A minibinder against prephenate dehydratase

The starting design is a 66-residue, three-helix minibinder that rests its second and third helices against prephenate dehydratase from Alphaproteobacteria. Every structure and binding effect described here is a computational prediction, with no measurement behind it.

Target sequence: MNIKKKQIISYQGIEGSNSHLACQKLFPNAHKQSCETFEEVFDSTEKKRSDIALIPIENSIAGRVAEIHSLMHKTSLKIVGEHFMQVELHLLGLKNTNIKNIKSVHSHIHALSQCRNIIKKLNLQRIITADTAGAAKEISLKGNLTQTVIASELASRIYKLKILRKNIEDKEKNTTRFILLQKKRIDINPSKGKVLTSAIFRVNNIPASLHKALGCFAINSVNMLKLESYYVGDSFKQAEFYVDFEGHEKDHDVANALQEMNEYTDFIKILGVYYADKFRK

Starting binder sequence: MDILLKIMGKLLSILDKIIKIEDNIEALNEATKELWKLLRELSKKEGMTVDEVFDIVYEKYKERKK

Structure prediction before any mutation:
Amino acid sequence: MNIKKKQIISYQGIEGSNSHLACQKLFPNAHKQSCETFEEVFDSTEKKRSDIALIPIENSIAGRVAEIHSLMHKTSLKIVGEHFMQVELHLLGLKNTNIKNIKSVHSHIHALSQCRNIIKKLNLQRIITADTAGAAKEISLKGNLTQTVIASELASRIYKLKILRKNIEDKEKNTTRFILLQKKRIDINPSKGKVLTSAIFRVNNIPASLHKALGCFAINSVNMLKLESYYVGDSFKQAEFYVDFEGHEKDHDVANALQEMNEYTDFIKILGVYYADKFRK
Amino acid sequence: MDILLKIMGKLLSILDKIIKIEDNIEALNEATKELWKLLRELSKKEGMTVDEVFDIVYEKYKERKK
């Protein structure tokens, strides 16, 4: 065993959550620090109590995590990577559980709603809990052989449960995109992979300012991969946008696009430059 | 003259498409590129800025939708 500093990866949620699973997959040898809130995740990394923040930014079924927008806007951290993970839900029970005798299934309302077919087929009473991993922990402690939980594979290992049925989602598995943030940017070598840039911008009050800003990307042949809006205030008067696009912020075409966008925006904040995840191909 | 009428008709059609696109970033990228390419061509022919040409097209689009 080599003696060296152990990396610390912060995530929001309890042990066994999907964010914890993502940390385990990406950093198997790092210490994974559970945080109660997303604000705590950012703060921990900004203050160097952790080295990397892992943040879920979008989910193919549930959409964006609204709290993340405001934190990304004000953070000094930089995005240094992304990771797409398919969220797999399993029916878990105690080691000695007989599936013929189960009566209830416990989980977060979103997990239960994704698994209606198996719940109906097994005639289980649905019990809504605060989260999936917490339900797994409680079932493990209570020891009731008629109770089951919908949670991740990692939760089954941590809480010593067995998988009664794998992959019980009604339809195709949902995918969560995580971003990795740290204090310092990474050095990018374009020969090592496809490069992405993420940014936030606020359009000004000029009519059609969004479309004119998008024109700047189009004229300079910069491909957007995501464009998402959010508003501030009760009247929806201010529009800000999160954008992912191909290329390094300093590439000639990208730099031209960003410079030209200044006419139609109140600000542009570069969140980071990083390699695209292999999921994108 | 006939060419200018065709270019304006194309611009209005593409702008309508862009405004109506939802949840399809690939379609948005492609339609926006087509629109601004044509706007640039017209800008050069008319001796106007691309911004001025866009404003004219956008105002005509709004007139048609009333």
């Amino acid at each position: 065993m080599n003696i060296k500093k152990k990396q610390i990866i912060s995530y929001q949620g309890i042990e066994g959550s999907n964010s914890h699973l993502a940390c385990q997959k990406l950093f198997p040898n790092a210490h994974k620090q559970s945080c109660e809130t997303f604000e705590e995740v950012f703060d921990s990394t900004e203050k160097k109590r952790s080295d990397i923040a892992l943040i879920p930014i979008e989910n193919s079924i549930a959409g964006r995590v609204a709290e993340i927008h405001s934190l990304m806007h004000k953070t000094s951290l930089k995005i240094v990577g992304e990771h797409f993970m398919q969220v797999e839900l399993h029916l878990l029970g105690l080691k000695n559980t007989n599936i013929k005798n189960i009566k209830s299934v416990h989980s977060h309302i979103h997990a239960l709603s994704q698994c209606r077919n198996i719940i109906k087929k097994l005639n289980l009473q649905r019990i809504i809990t605060a989260d999936t991993a917490g339900a797994a922990k409680e079932i493990s402690l209570k020891g009731n052989l008629t109770q089951t939980v919908i949670a991740s594979e990692l939760a089954s290992r941590i809480y010593k449960l067995k998988i009664l049925r794998k992959n019980i989602e009604d339809k195709e598995k949902n995918t969560t995109r995580f971003i990795l943030l740290q204090k310092k940017r990474i050095d990018i070598n374009p020969s090592k992979g496809k490069v992405l840039t993420s940014a936030i911008f606020r359009v000004n009050n000029i009519p059609a300012s969004l479309h004119k800003a998008l024109g700047c990307f189009a004229i300079n042949s910069v491909n957007m991969l995501k464009l998402e809006s959010y508003y501030v205030g009760d009247s929806f008067k201010q529009a800000e946008f999160y954008v992912d696009f191909e290329g390094h912020e300093k590439d000639h075409d990208v730099a031209n696009a960003l410079q030209e966008m200044n006419e139609y925006t109140d600000f542009i904040k570069i969140l980071g430059v990083y390699y695209a995840d292999k999921f994108r191909k | 003259m006939d060419i200018l009428l065709k270019i304006m008709g194309k611009l209005l059609s593409i702008l309508d498409k862009i405004i109506k696109i939802e949840d399809n970033i690939e379609a948005l990228n492609e339609a926006t590129k087509e629109l601004w390419k044509l706007l640039r061509e017209l800008s050069k022919k008319e001796g106007m800025t691309v911004d001025e040409v866009f404003d004219i097209v956008y105002e005509k689009y709004k007139e048609r939708k009333k």

Along binder helix 2, Ile25, Leu28 and Asn29 gather around target Met224, with Asn29 hydrogen bonding to its backbone. The binder's Thr32, Lys33, Trp36 and Arg40 follow a target helix over the stretch from Lys212 to Ile219. From binder helix 3, Phe54 lies against target Ala208, His211 and Lys212, and Tyr58 also meets Ala208. Binder Asp51 and Asp55 form salt bridges with target Lys212. Each candidate is made from, and compared with, the best design so far, called the parent sequence.

The first candidate, E46D in helix 2, has a positive predicted effect and becomes the parent sequence. Neither glutamate nor aspartate holds a steady contact with the target here. The mutation keeps the charge and removes a methylene, and the contacts do not explain why that helps.

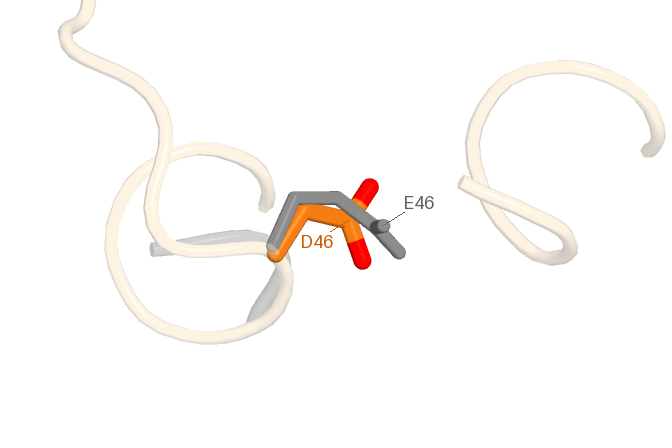
E46D, with the old side chain gray and the new one orange; target residues are blue in close-ups, but none is near enough to draw here. In every panel, a dashed line is a polar contact in that particular model; the discussion ignores those that don't recur across predictions.

L28F, in helix 2, brings a large predicted loss. Leu28 rests against target Met224, whereas the phenylalanine version cannot be placed on the target with confidence. A rigid ring may be too bulky for this spot, though there is no reliable pose in which to check. Leucine stays.

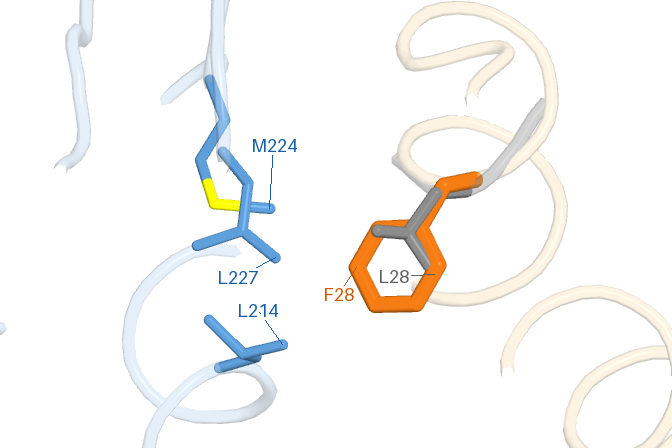
L28F with target Leu214, Met224 and Leu227.

For I25S, a turn earlier in the same helix, the predicted effect is strongly negative. Ile25 lies against target Met224 and Leu225, and with serine no dependable binding pose emerges. A small polar side chain presumably cannot supply the hydrophobic surface that seats this end of the helix, so isoleucine is kept.

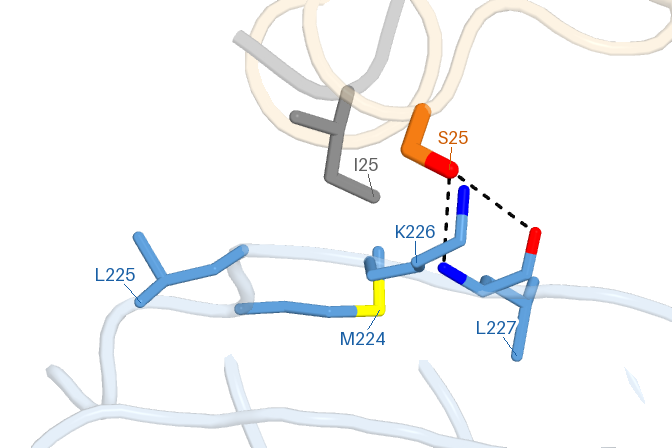
I25S with target Met224, Leu225, Lys226 and Leu227.

K33R, also in helix 2, gives a predicted gain and joins E46D in the parent sequence. Lys33 only grazes target Ala218, while arginine settles against it, and binder Asn29 picks up a hydrogen bond to target Asn223. Since the charge is unchanged, the benefit probably comes from arginine's longer reach and broad guanidinium group.

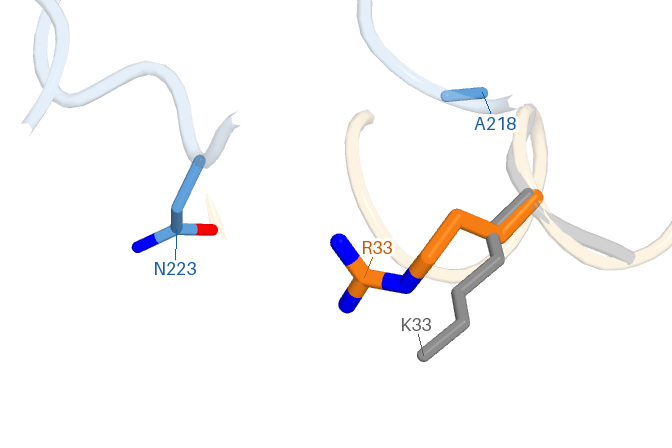
K33R with target Ala218 and Asn223.

With Y58F in helix 3, the predicted effect is neutral, and the parent sequence keeps tyrosine. Either ring sits against target Ala208, which suggests that the hydroxyl adds little in this pose.

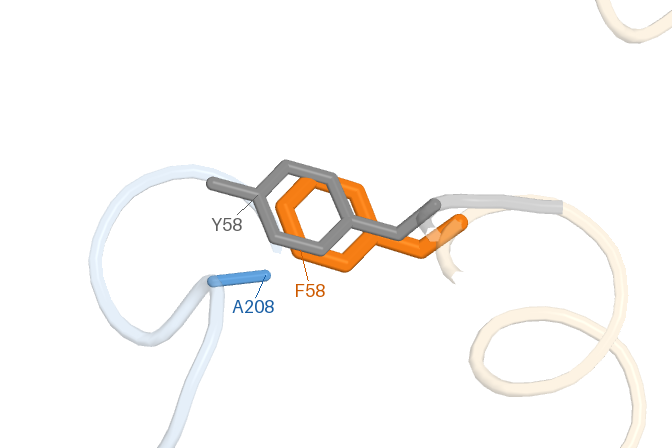
Y58F with target Ala208.

I18A, in helix 1, produces a large predicted gain and is carried forward. Ile18 merely brushes target His211, and alanine has no lasting target contact, so the interest lies in its neighbors. Binder Leu15 now meets target His211, Asp16 hydrogen bonds to that histidine, and Ile19 reaches target Leu210, although Leu28 gives up target Leu214. Trimming the side chain seems to let the binder reseat, bringing helix 1 into the interface.

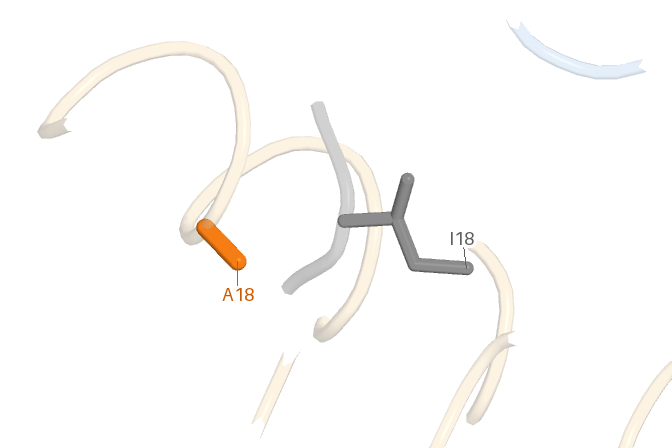
I18A, with the old binder laid onto the new pose and no target residue near enough to draw.

Next door, I19M has a negative predicted effect and is set aside. Ile19 touches target Leu210 and Leu214, and methionine keeps both while adding target His211. Binder Leu28 and Arg40 also gain contact with target Leu214 and Ile219, respectively. These additions do not account for the loss; perhaps the compact, branched isoleucine fits the leucine patch better than a flexible chain does.

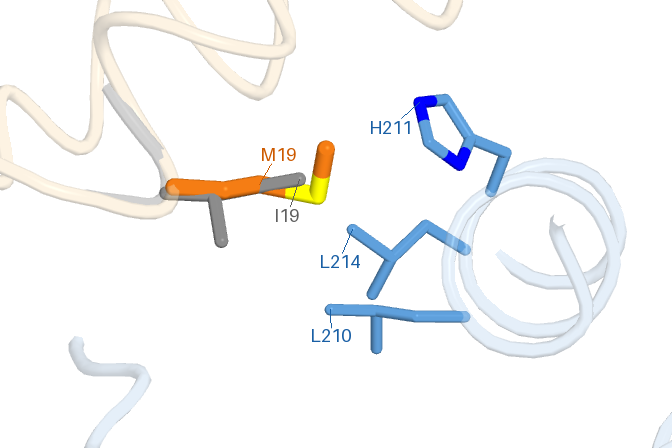
I19M with target Leu210, His211 and Leu214.

D51E, in helix 3, leaves predicted binding about the same, and aspartate stays. Both acids form a salt bridge with target Lys212 and a hydrogen bond with target Tyr264, and both sit near the like charge of target Glu263. Glutamate also leans on Tyr264, to no evident benefit. The site appears to accept a carboxylate at either length.

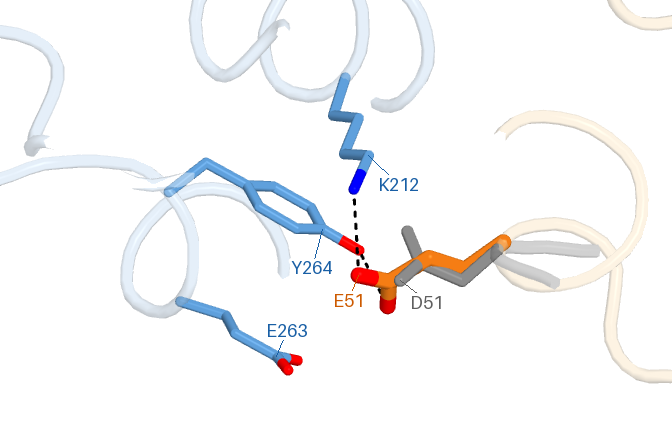
D51E with target Lys212, Glu263 and Tyr264.

D16S, in helix 1, comes out as a large predicted loss and is dropped. Serine still hydrogen bonds to target His211, but the surroundings shift: binder Tyr58 leaves that histidine and Ile19 moves onto it, while Leu28 and Arg40 gain target Leu214 and Ile219. A hydrogen bond alone is apparently not enough, and a charged carboxylate may be a better partner for the imidazole than a neutral hydroxyl.

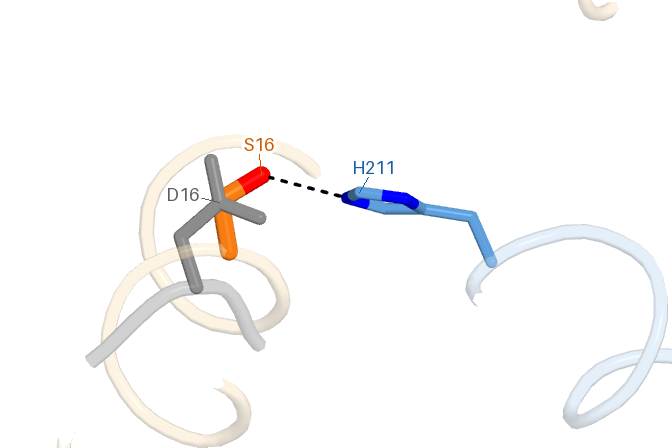
D16S with target His211.

The predicted effect of F54Y, in helix 3, is strongly negative. Tyrosine keeps phenylalanine's contacts with target Ala208, His211 and Lys212 and adds a hydrogen bond to His211, while binder Tyr58 loses touch with that histidine. The new bond may not repay the cost of crowding a hydroxyl into a packed site and stripping its water. Phenylalanine remains.

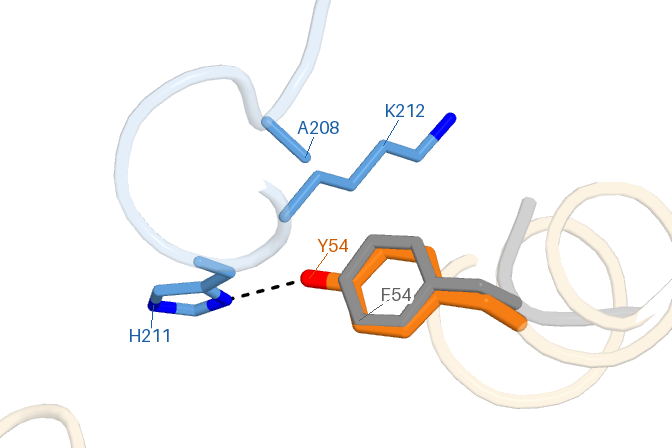
F54Y with target Ala208, His211 and Lys212.

At the following position, D55Y gives a predicted loss and is not kept. Asp55 forms a salt bridge with target Lys212, whereas tyrosine finds no steady partner. Binder Asp51 also loses its salt bridge and packing with the same lysine, suggesting that the two aspartates hold it in place together.

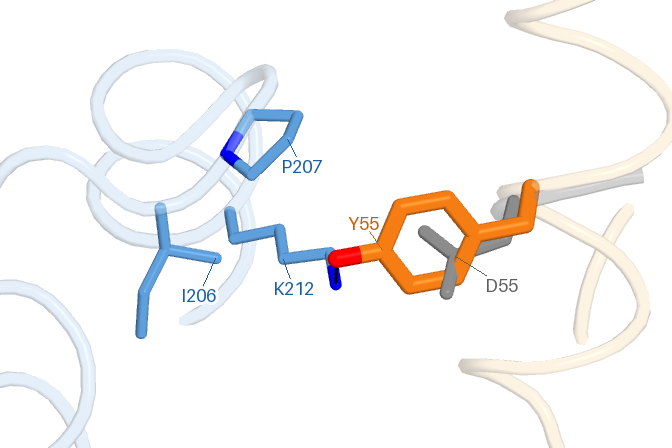
D55Y with target Ile206, Pro207 and Lys212.

Back in helix 1, L12T leads to a large predicted loss. Leu12 only skims target His211, while threonine presses against it and forms a hydrogen bond. Binder Leu11 reaches that histidine too, and Leu15 moves onto target Leu210 and Leu214. In exchange, binder Ile19 leaves those leucines and Asp16 loses its bond to His211. The helix appears to slide into a poorer arrangement, and leucine is retained.

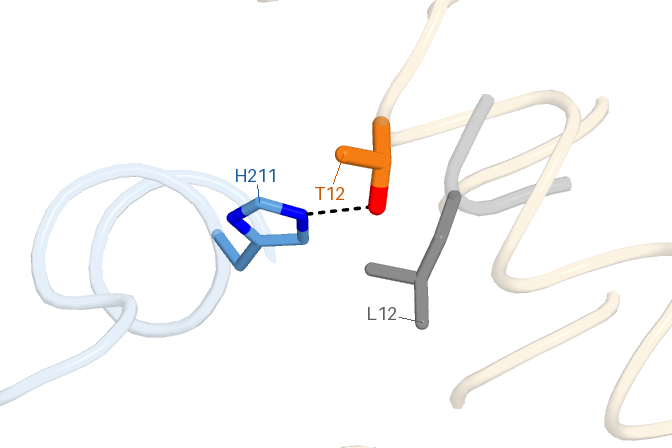
L12T with target His211, the old binder laid onto the new pose.

R40V, in helix 2, makes no appreciable predicted difference and is not adopted. Arg40 has only a glancing contact with target Ile219, and valine has no persistent one, as might be expected of a position at the rim of the interface.

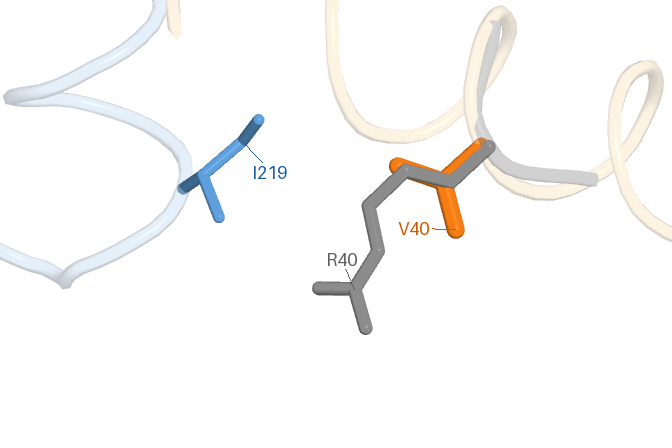
R40V with target Ile219.

L15Y, in helix 1, has a strongly negative predicted effect. Leu15 rests on target His211; tyrosine does too, adding a hydrogen bond to its backbone and reaching target Leu214. Binder Leu28 also gains Leu214, but Ile19 loses it. The larger ring may be pushing Ile19 out of place, and the parent sequence is unchanged.

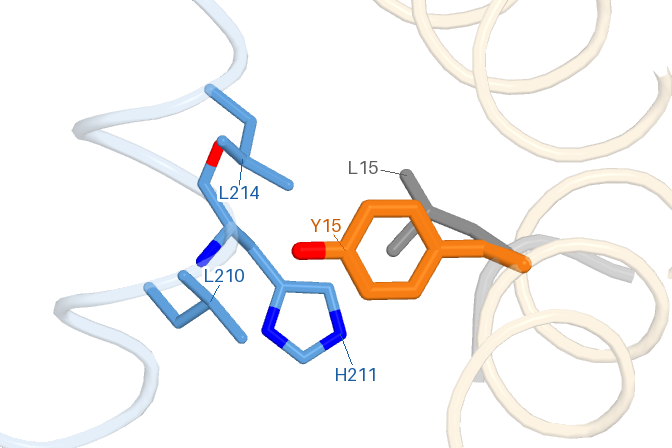
L15Y with target Leu210, His211 and Leu214.

I19Q, in the same helix, results in a large predicted loss and is discarded. Glutamine makes no steady contact where isoleucine covered target Leu210 and Leu214. Binder Leu15 takes over those leucines and Leu12 meets target His211, while binder Asp16 and Glu22 lose their hydrogen bonds to target His211 and Ser229, respectively. Taken with the milder loss for methionine, this suggests that the patch needs a hydrophobic partner first and a well-matched shape second.

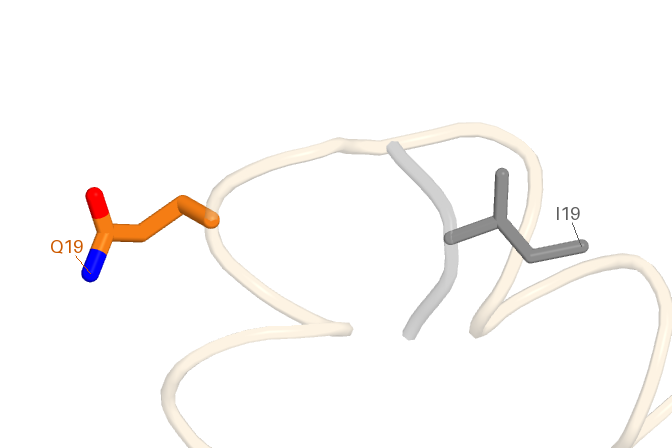
I19Q, with the old binder laid onto the new pose and no target residue close enough to show.

For N29L in helix 2, the predicted effect is strongly negative, so asparagine stays. Asn29 hydrogen bonds to target Asn223 and the backbone of Met224; leucine still touches Met224 but can make neither bond. Binder Ile25 shifts from target Met224 and Leu225 to Leu227, Trp36 gains target Ala218, and Asp16 loses its bond to target His211. The amide's directional bonds probably help set the position of the whole binder.

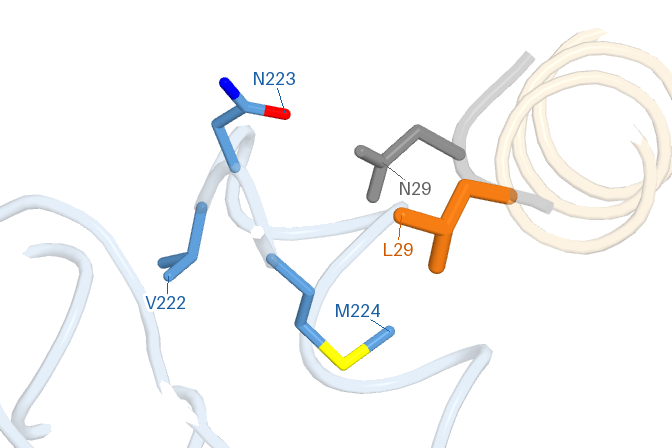
N29L with target Val222, Asn223 and Met224.

The best design overall is I18A+K33R+E46D, a large predicted gain over the start, with a confidently modelled interface.

Final binder sequence: MDILLKIMGKLLSILDKAIKIEDNIEALNEATRELWKLLRELSKKDGMTVDEVFDIVYEKYKERKK

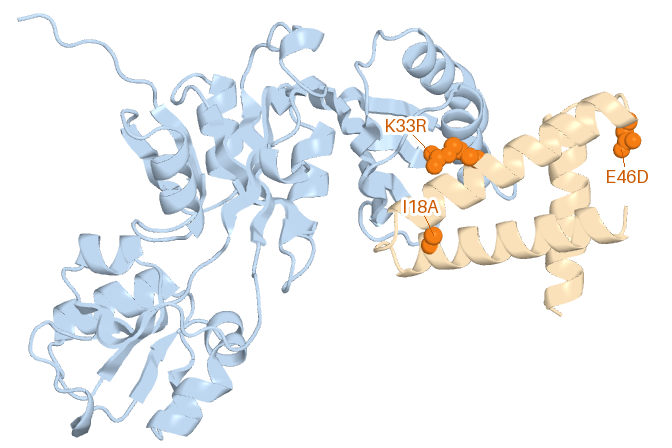
The final complex, with the target pale blue, the binder pale orange and the side chains changed by I18A+K33R+E46D as orange spheres.

The predictions favor a binder that brings all three helices against the target helix around His211. In binder helix 1, that means a small alanine at 18, leucine at 15 and aspartate at 16 facing target His211, and isoleucine at 19 on target Leu210 and Leu214. In the following loop, binder Glu22 pairs with target Arg64 and hydrogen bonds to target Ser229, though it was never varied.

In helix 2, they favor aliphatic side chains at 25 and 28 around target Met224, a hydrogen-bonding asparagine at 29, and arginine at 33, which in the final model touches target Ala218 and bonds to Asn223. Binder Thr32 and Trp36 also line the interface but are untested. In helix 3, the preference is for phenylalanine at 54 and acids at 51 and 55 around target Lys212. Either acid serves at 51, tyrosine or phenylalanine served at 58 before helix 1 moved in, and position 40 tolerates valine.

The predictions argue against polar replacements at binder positions 12, 19 and 25, aromatic rings at 15 and 28, a hydroxyl on the ring at 54, and removing the carboxylates at 16 and 55 or the amide at 29. New hydrogen bonds to target His211 deserve particular caution: those from Thr12, Tyr15 and Tyr54 each come with a contact lost elsewhere and a large predicted loss in binding.